User: The target is Prokaryotic-type class I peptide chain release factors domain-containing protein, from Petrosaviidae, possibly just one domain.

Target sequence: MRSSWRSARWTPTRLPAPVASTRNKRESAVRLKHLPTGTIAQAVEDRSQHKNRAAALSRLRTLLALKVRKEIDLDEYKPPPEILQILPAKATIRGADVGPQIGPNNPKFAMGMQALLDLIFAVEGSVSDAAKILGLSTGALSRLILSDDSLRRAVNELRTSKGMRPLK

Starting nanobody, numbered sequentially: QVKLQESGGGLVQPGGSLRLSCASSVPISKLKQEGWYRQAPGKQRELVAGINRKDSVMYADSVKGRFTISRDDAKNTVFLQMNSLTTEDTAVYYCNADKIKFLIIFEYWGQGTQVTVSS

This is the structural model for those sequences.
Amino acid sequence: MRSSWRSARWTPTRLPAPVASTRNKRESAVRLKHLPTGTIAQAVEDRSQHKNRAAALSRLRTLLALKVRKEIDLDEYKPPPEILQILPAKATIRGADVGPQIGPNNPKFAMGMQALLDLIFAVEGSVSDAAKILGLSTGALSRLILSDDSLRRAVNELRTSKGMRPLK
Amino acid sequence: QVKLQESGGGLVQPGGSLRLSCASSVPISKLKQEGWYRQAPGKQRELVAGINRKDSVMYADSVKGRFTISRDDAKNTVFLQMNSLTTEDTAVYYCNADKIKFLIIFEYWGQGTQVTVSS
Repeated sequence: MRSSWRSARWTPTRLPAPVASTRNKRESAVRLKHLPTGTIAQAVEDRSQHKNRAAALSRLRTLLALKVRKEIDLDEYKPPPEILQILPAKATIRGADVGPQIGPNNPKFAMGMQALLDLIFAVEGSVSDAAKILGLSTGALSRLILSDDSLRRAVNELRTSKGMRPLK
Repeated sequence: QVKLQESGGGLVQPGGSLRLSCASSVPISKLKQEGWYRQAPGKQRELVAGINRKDSVMYADSVKGRFTISRDDAKNTVFLQMNSLTTEDTAVYYCNADKIKFLIIFEYWGQGTQVTVSS
């Protein structure tokens, strides 16, 4: 009788022991489910459950960034703060108060990636059109996209589906 | 494009009730699920309640038993009934809906409605 949403809440899930049957710490593996989307991520590499939870959460955020889109009206587009953080300092829409550019290893990069993909989807894969909107050269935006494998693959899958050449 | 519009927010005393509404520009039967989120000043936006097309519901622990999400497909509207309100419930409340197209989840947000609980 329990709601399916509540039964599927965030819960650490122990993975099966490695084939060698060494007793790993049973609670170190972490499996996270994002209930609204059903998206699952896991991490098992560390002895510390807290470190594995952080890694699993980071992976989950990346998966959601790739899977969840916000529909954009280009005529009224206002870049969200998350995209500004990942843009190079030369981007004309980037204000002085945004701080240093964050890279793919920063935990907040996934939110910027999500916002960038929203824009690229709205311009139907045109990196040049997205670059103009962001106040960047096409080359600068292409370099940003190529700096992260997940972002590169997502952009190139979209571009290929629209009959465009993949970047690189 | 789906447009969502919230209404029903306002000022209420502790222990009081409010009913929020979220009107959709498209039939909500075409949406995968709907939800209510809230954001207090200086805090992250948090899920309050969700409902899917099969009327399965979810509530944040902090509102369970006090809040009820429901929908009316004929009115294209999702509701959040909020009872036994406390000052901790003060926030801007946002309606959210998801639509799935080709395995991509498109999310939509309303503009928000203020709820203020104070004596």

Advisor: All structures and effects here are computed, with outcomes drawn from comparing predicted interfaces rather than from measurements.

User: What do the nanobody mutations G50H in CDR2 and I105L in CDR3 do?

Advisor: Predicted affinity is about the same, so the starting design remains the template. It has no reliable pose to compare against, but this candidate's L105 lies against target T37 and V68 and forms backbone hydrogen bonds with target K67 and R69. H50 makes no consistent contact.

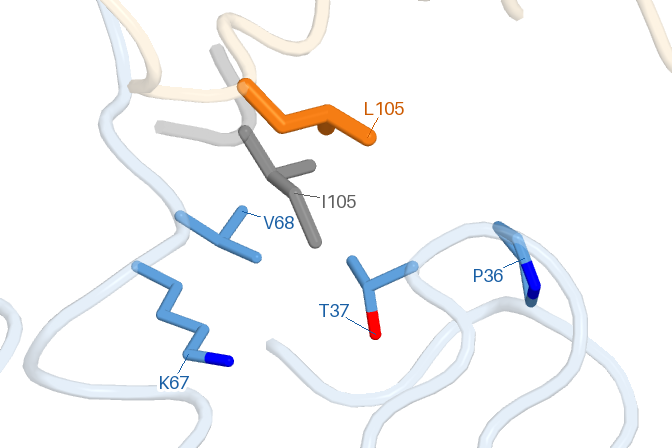
I105L near target T37, K67 and V68, with the old side chain gray, the new one orange and target residues blue. Only one of the repeated predictions is pictured each time, with dashes for its possible hydrogen bonds; only those that persist from model to model count as bonds in the text.

User: What about G50R with I105R?

Advisor: This candidate is expected to be a weaker binder. Neither it nor the template docks convincingly, so contacts cannot explain why.

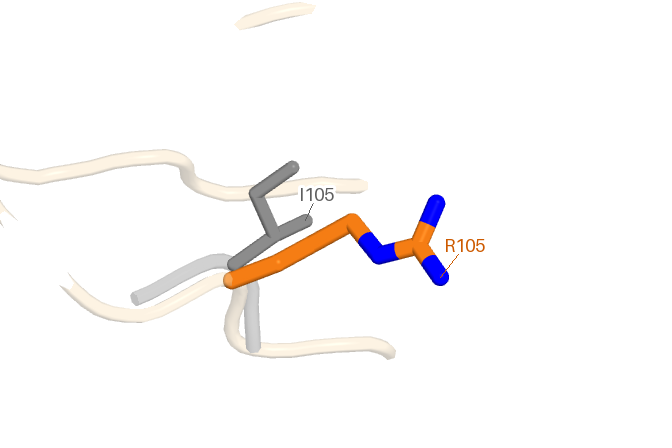
I105R, with the old binder overlaid on the new pose and no target residue close enough to draw.

User: And I104V with Y108E, both in CDR3?

Advisor: Predicted affinity is lower. The pair shortens one side chain and trades an aromatic ring for an acid, but without a dependable pose the cause is unclear.

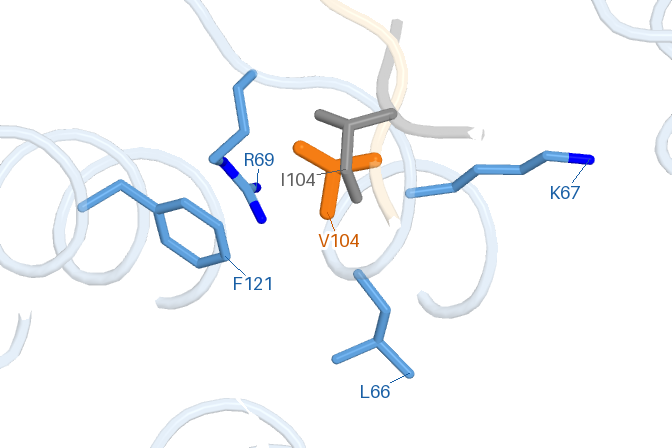
I104V near target L66, K67, R69 and F121.

User: Suppose Y108E comes with N52V in CDR2 instead?

Advisor: That is computed to be unfavorable, again with an uncertain pose. Y108E is common to both candidates, making it a suspect, though it is never tested alone.

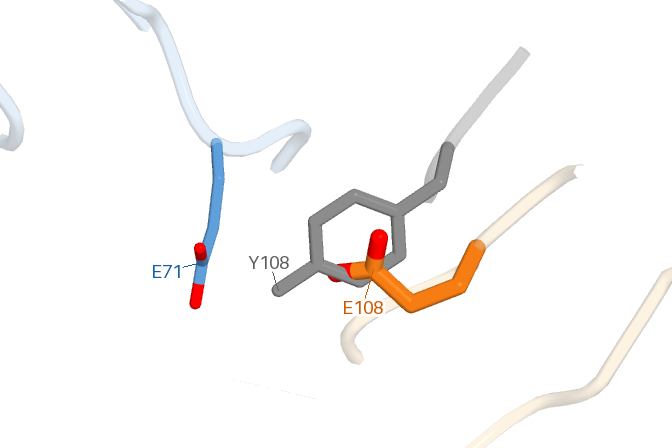
Y108E near target E71.

User: How does Q33H in CDR1 fare with I104P?

Advisor: A weaker binder is expected. Proline restricts the backbone and could distort CDR3, but there are no trustworthy contacts to check this against.

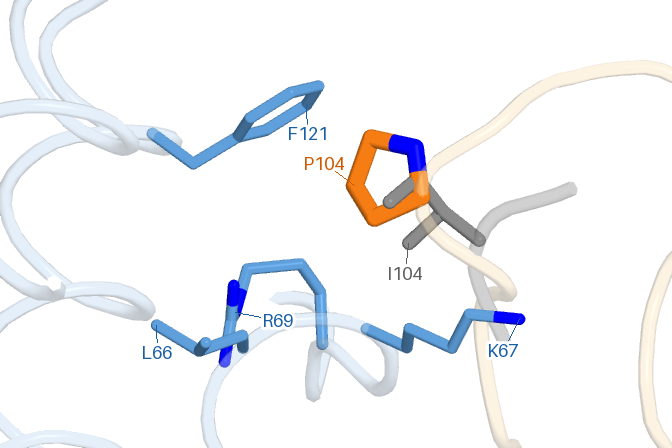
I104P near target L66, K67, R69 and F121.

User: What about M58Y in CDR2 with F106Y in CDR3?

Advisor: Predicted affinity is higher, and this candidate becomes the template. A defined pose emerges, with Y106 resting against target R69 and E71, while Y58 only grazes target P18. Tyrosine keeps the ring and adds a hydroxyl, which plausibly suits charged neighbors, though either mutation could be responsible.

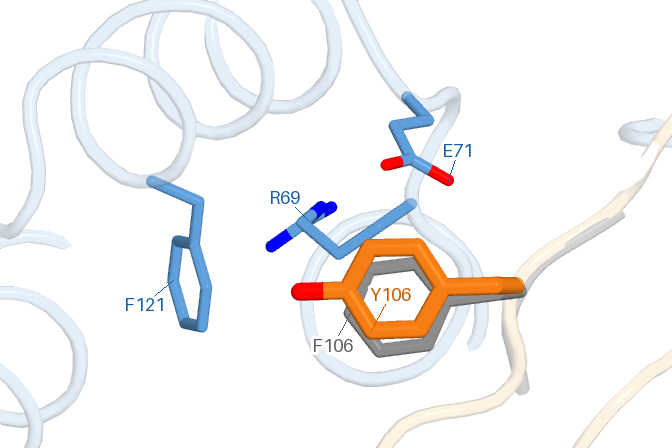
F106Y near target R69, E71 and F121, with the old binder overlaid on the new pose.

User: On that template, what do E34L in CDR1 and I104P do?

Advisor: They are computed to be strongly unfavorable, and the pose becomes unreliable. E34 has no regular target contact in the template, whereas I104 nestles against target R69 and F121. Proline may disturb that fit, or losing E34 may affect the nanobody itself.

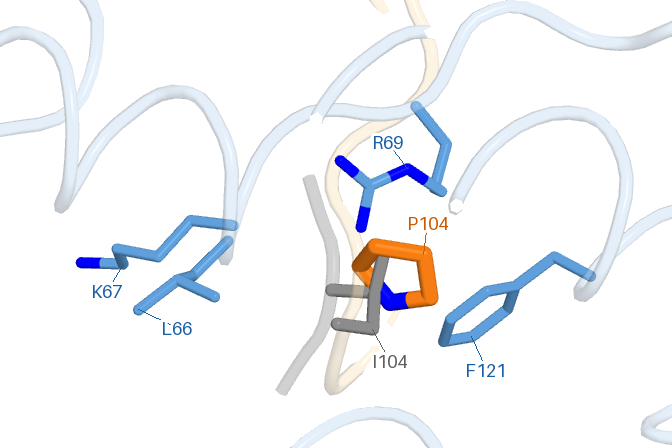
I104P near target L66, K67, R69 and F121.

User: And I105W with Y106E?

Advisor: Predicted affinity is much lower, with no credible pose. The template's I105 contacts target T37 and V68, and its backbone pairs with target K67 and R69. Tryptophan may be too bulky there, while E106 replaces a ring with a negative charge near target E71.

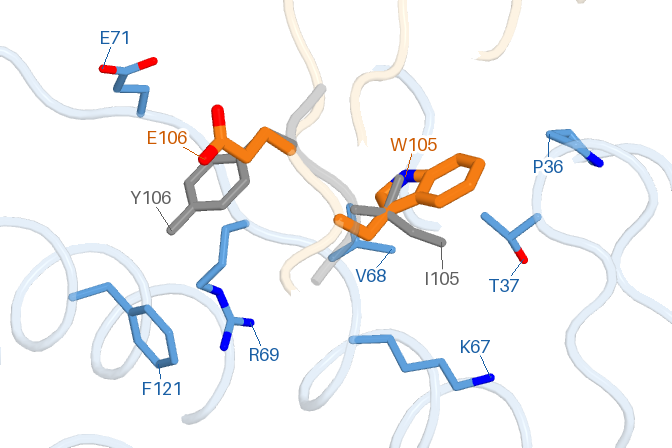
I105W and Y106E overlaid on the earlier pose, near target T37, V68, R69 and E71.

User: What if the mutations are I104E and Y106D?

Advisor: Expect a far weaker binder, with no dependable placement. Both original residues lean on target R69, so acids might seem complementary. The result suggests that their hydrocarbon surfaces matter more, and D106 could also repel target E71.

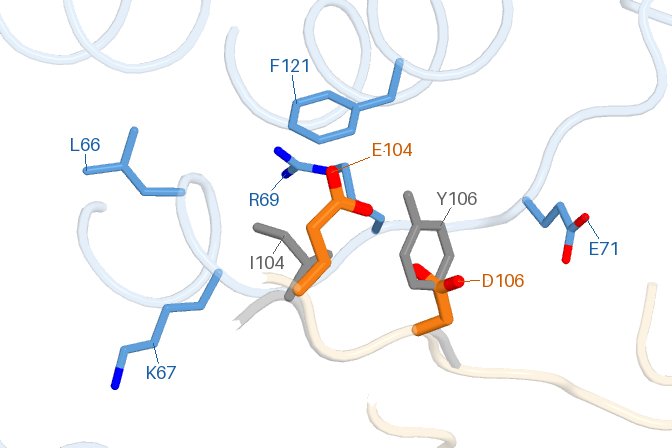
I104E and Y106D overlaid on the earlier pose, near target R69, E71 and F121.

User: How about N96L and I104V in CDR3?

Advisor: Predicted affinity is essentially unchanged, so the template stays. The pose moves, but V104 retains isoleucine's contacts with target R69 and F121, suggesting that a smaller hydrophobic residue suffices. Neither N96 nor L96 consistently reaches the target.

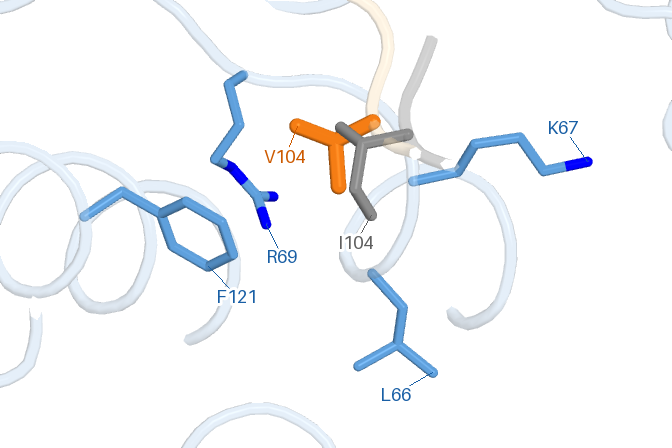
I104V near target L66, K67, R69 and F121.

User: And larger rings, with Y58W and I104F?

Advisor: The pair is computed to be roughly neutral and is not kept. F104 adds target K67 to the R69 and F121 contacts, while W58, like Y58, just brushes target P18. Nanobody Q33 loses its hydrogen bond to the backbone of target P36, perhaps offsetting any gain.

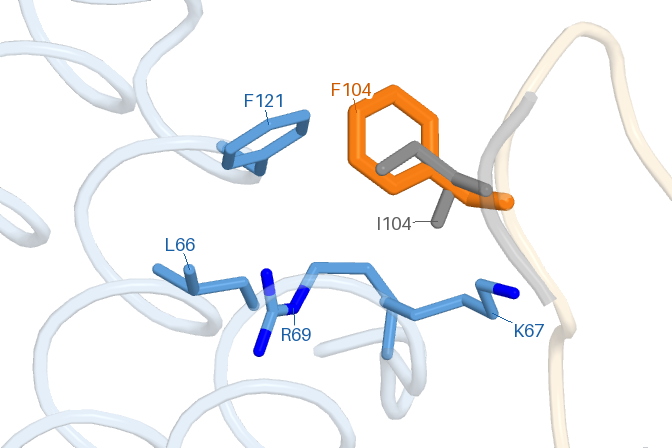
I104F near target L66, K67, R69 and F121.

User: What happens with Q33F and N52D?

Advisor: This is expected to be a stronger binder and becomes the template. F33 gives up glutamine's hydrogen bond but still sits against target P36, and aromatic rings often pair well with proline. Position 52 has no stable contact before or after. The pose also shifts, and nanobody Y58 meets target L35, so the credit cannot be assigned to one change.

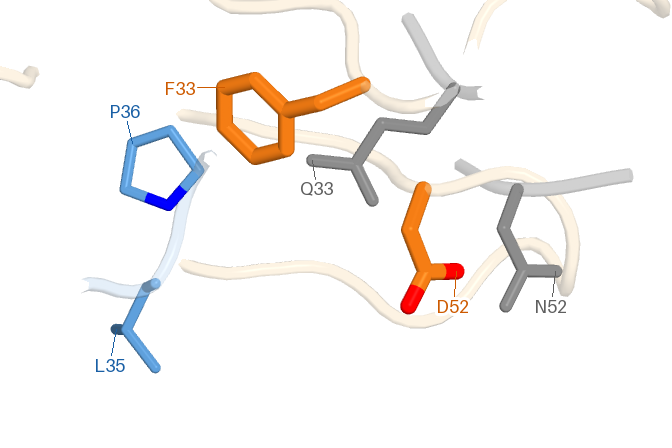
Q33F and N52D, with target L35 and P36.

User: What about F102G and I104P in CDR3?

Advisor: Predicted affinity is lower. P104 still touches target R69 and F121, and neither F102 nor G102 makes a lasting contact. However, the pose shifts, separating nanobody Y58 from target L35 and nanobody I105 from target V68, and breaking the salt bridge from nanobody K101 to target E71. A reshaped loop may be responsible.

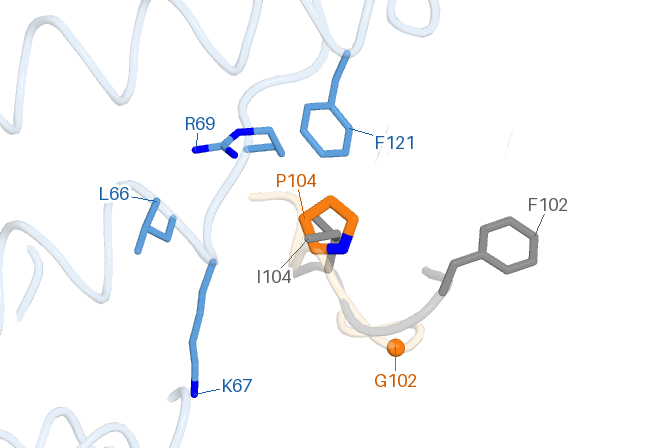
I104P and F102G, with target L66, K67, R69 and F121.

User: And I105V with Y108L?

Advisor: These are computed to be highly unfavorable, leaving no convincing pose. The template's I105 touches target T37, K67 and V68, and valine has less reach. Y108 lies against target E71 and hydrogen bonds to it, a bond that leucine's side chain cannot make. Either loss could matter.

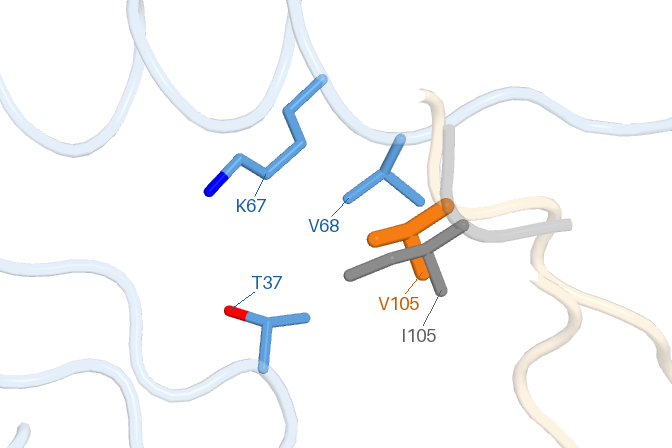
I105V near target T37, K67 and V68.

User: How does D98L in CDR3 do with F102G?

Advisor: Predicted affinity is much higher, making this the template. Where D98 scarcely reaches target P36 and T37, L98 settles against both, probably because leucine suits the proline ring and threonine methyl better than a charge does. Position 102 still has no regular contact, and nanobody I105 loses target V68. The contacts point to L98, but it is not tested without G102.

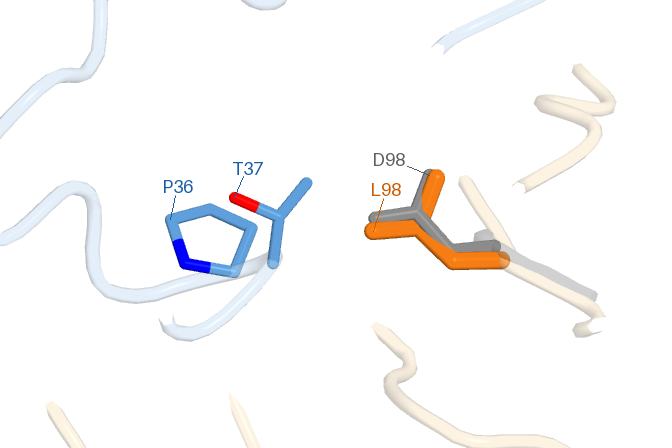
D98L near target P36 and T37.

User: Which design is best overall?

Advisor: The one carrying Q33F, N52D, M58Y, D98L, F102G and F106Y. It has a confidently modelled interface and is expected to be a far stronger binder than the start.

Its sequence: QVKLQESGGGLVQPGGSLRLSCASSVPISKLKFEGWYRQAPGKQRELVAGIDRKDSVYYADSVKGRFTISRDDAKNTVFLQMNSLTTEDTAVYYCNALKIKGLIIYEYWGQGTQVTVSS

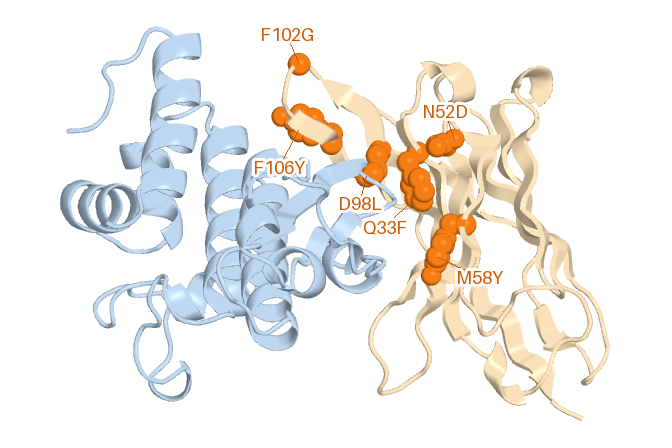
The final complex, with the target pale blue, the nanobody pale orange and side chains that differ from the start as orange spheres.

User: What does this target want from a binder?

Advisor: The predictions favor a CDR3 running along target K67 to E71, with backbone hydrogen bonds from nanobody I105 to target K67 and R69, and from nanobody E107 to target R69. On the nanobody, they favor a hydrophobic residue at 104 against target R69 and F121, and a medium aliphatic one at 105 against target T37. Around target E71, they favor nanobody Y106 for packing, Y108 for packing and a hydrogen bond, and K101 for a salt bridge. The target's P36 and T37 loop appears to prefer nonpolar cover, supplied by nanobody F33 and L98.

The changes to avoid in the nanobody are proline at 104, acids at 104 or 106, arginine, tryptophan or valine at 105, and loss of Y108. Each appears only in candidates with lower predicted affinity, but always alongside another mutation, so these warnings remain inferences.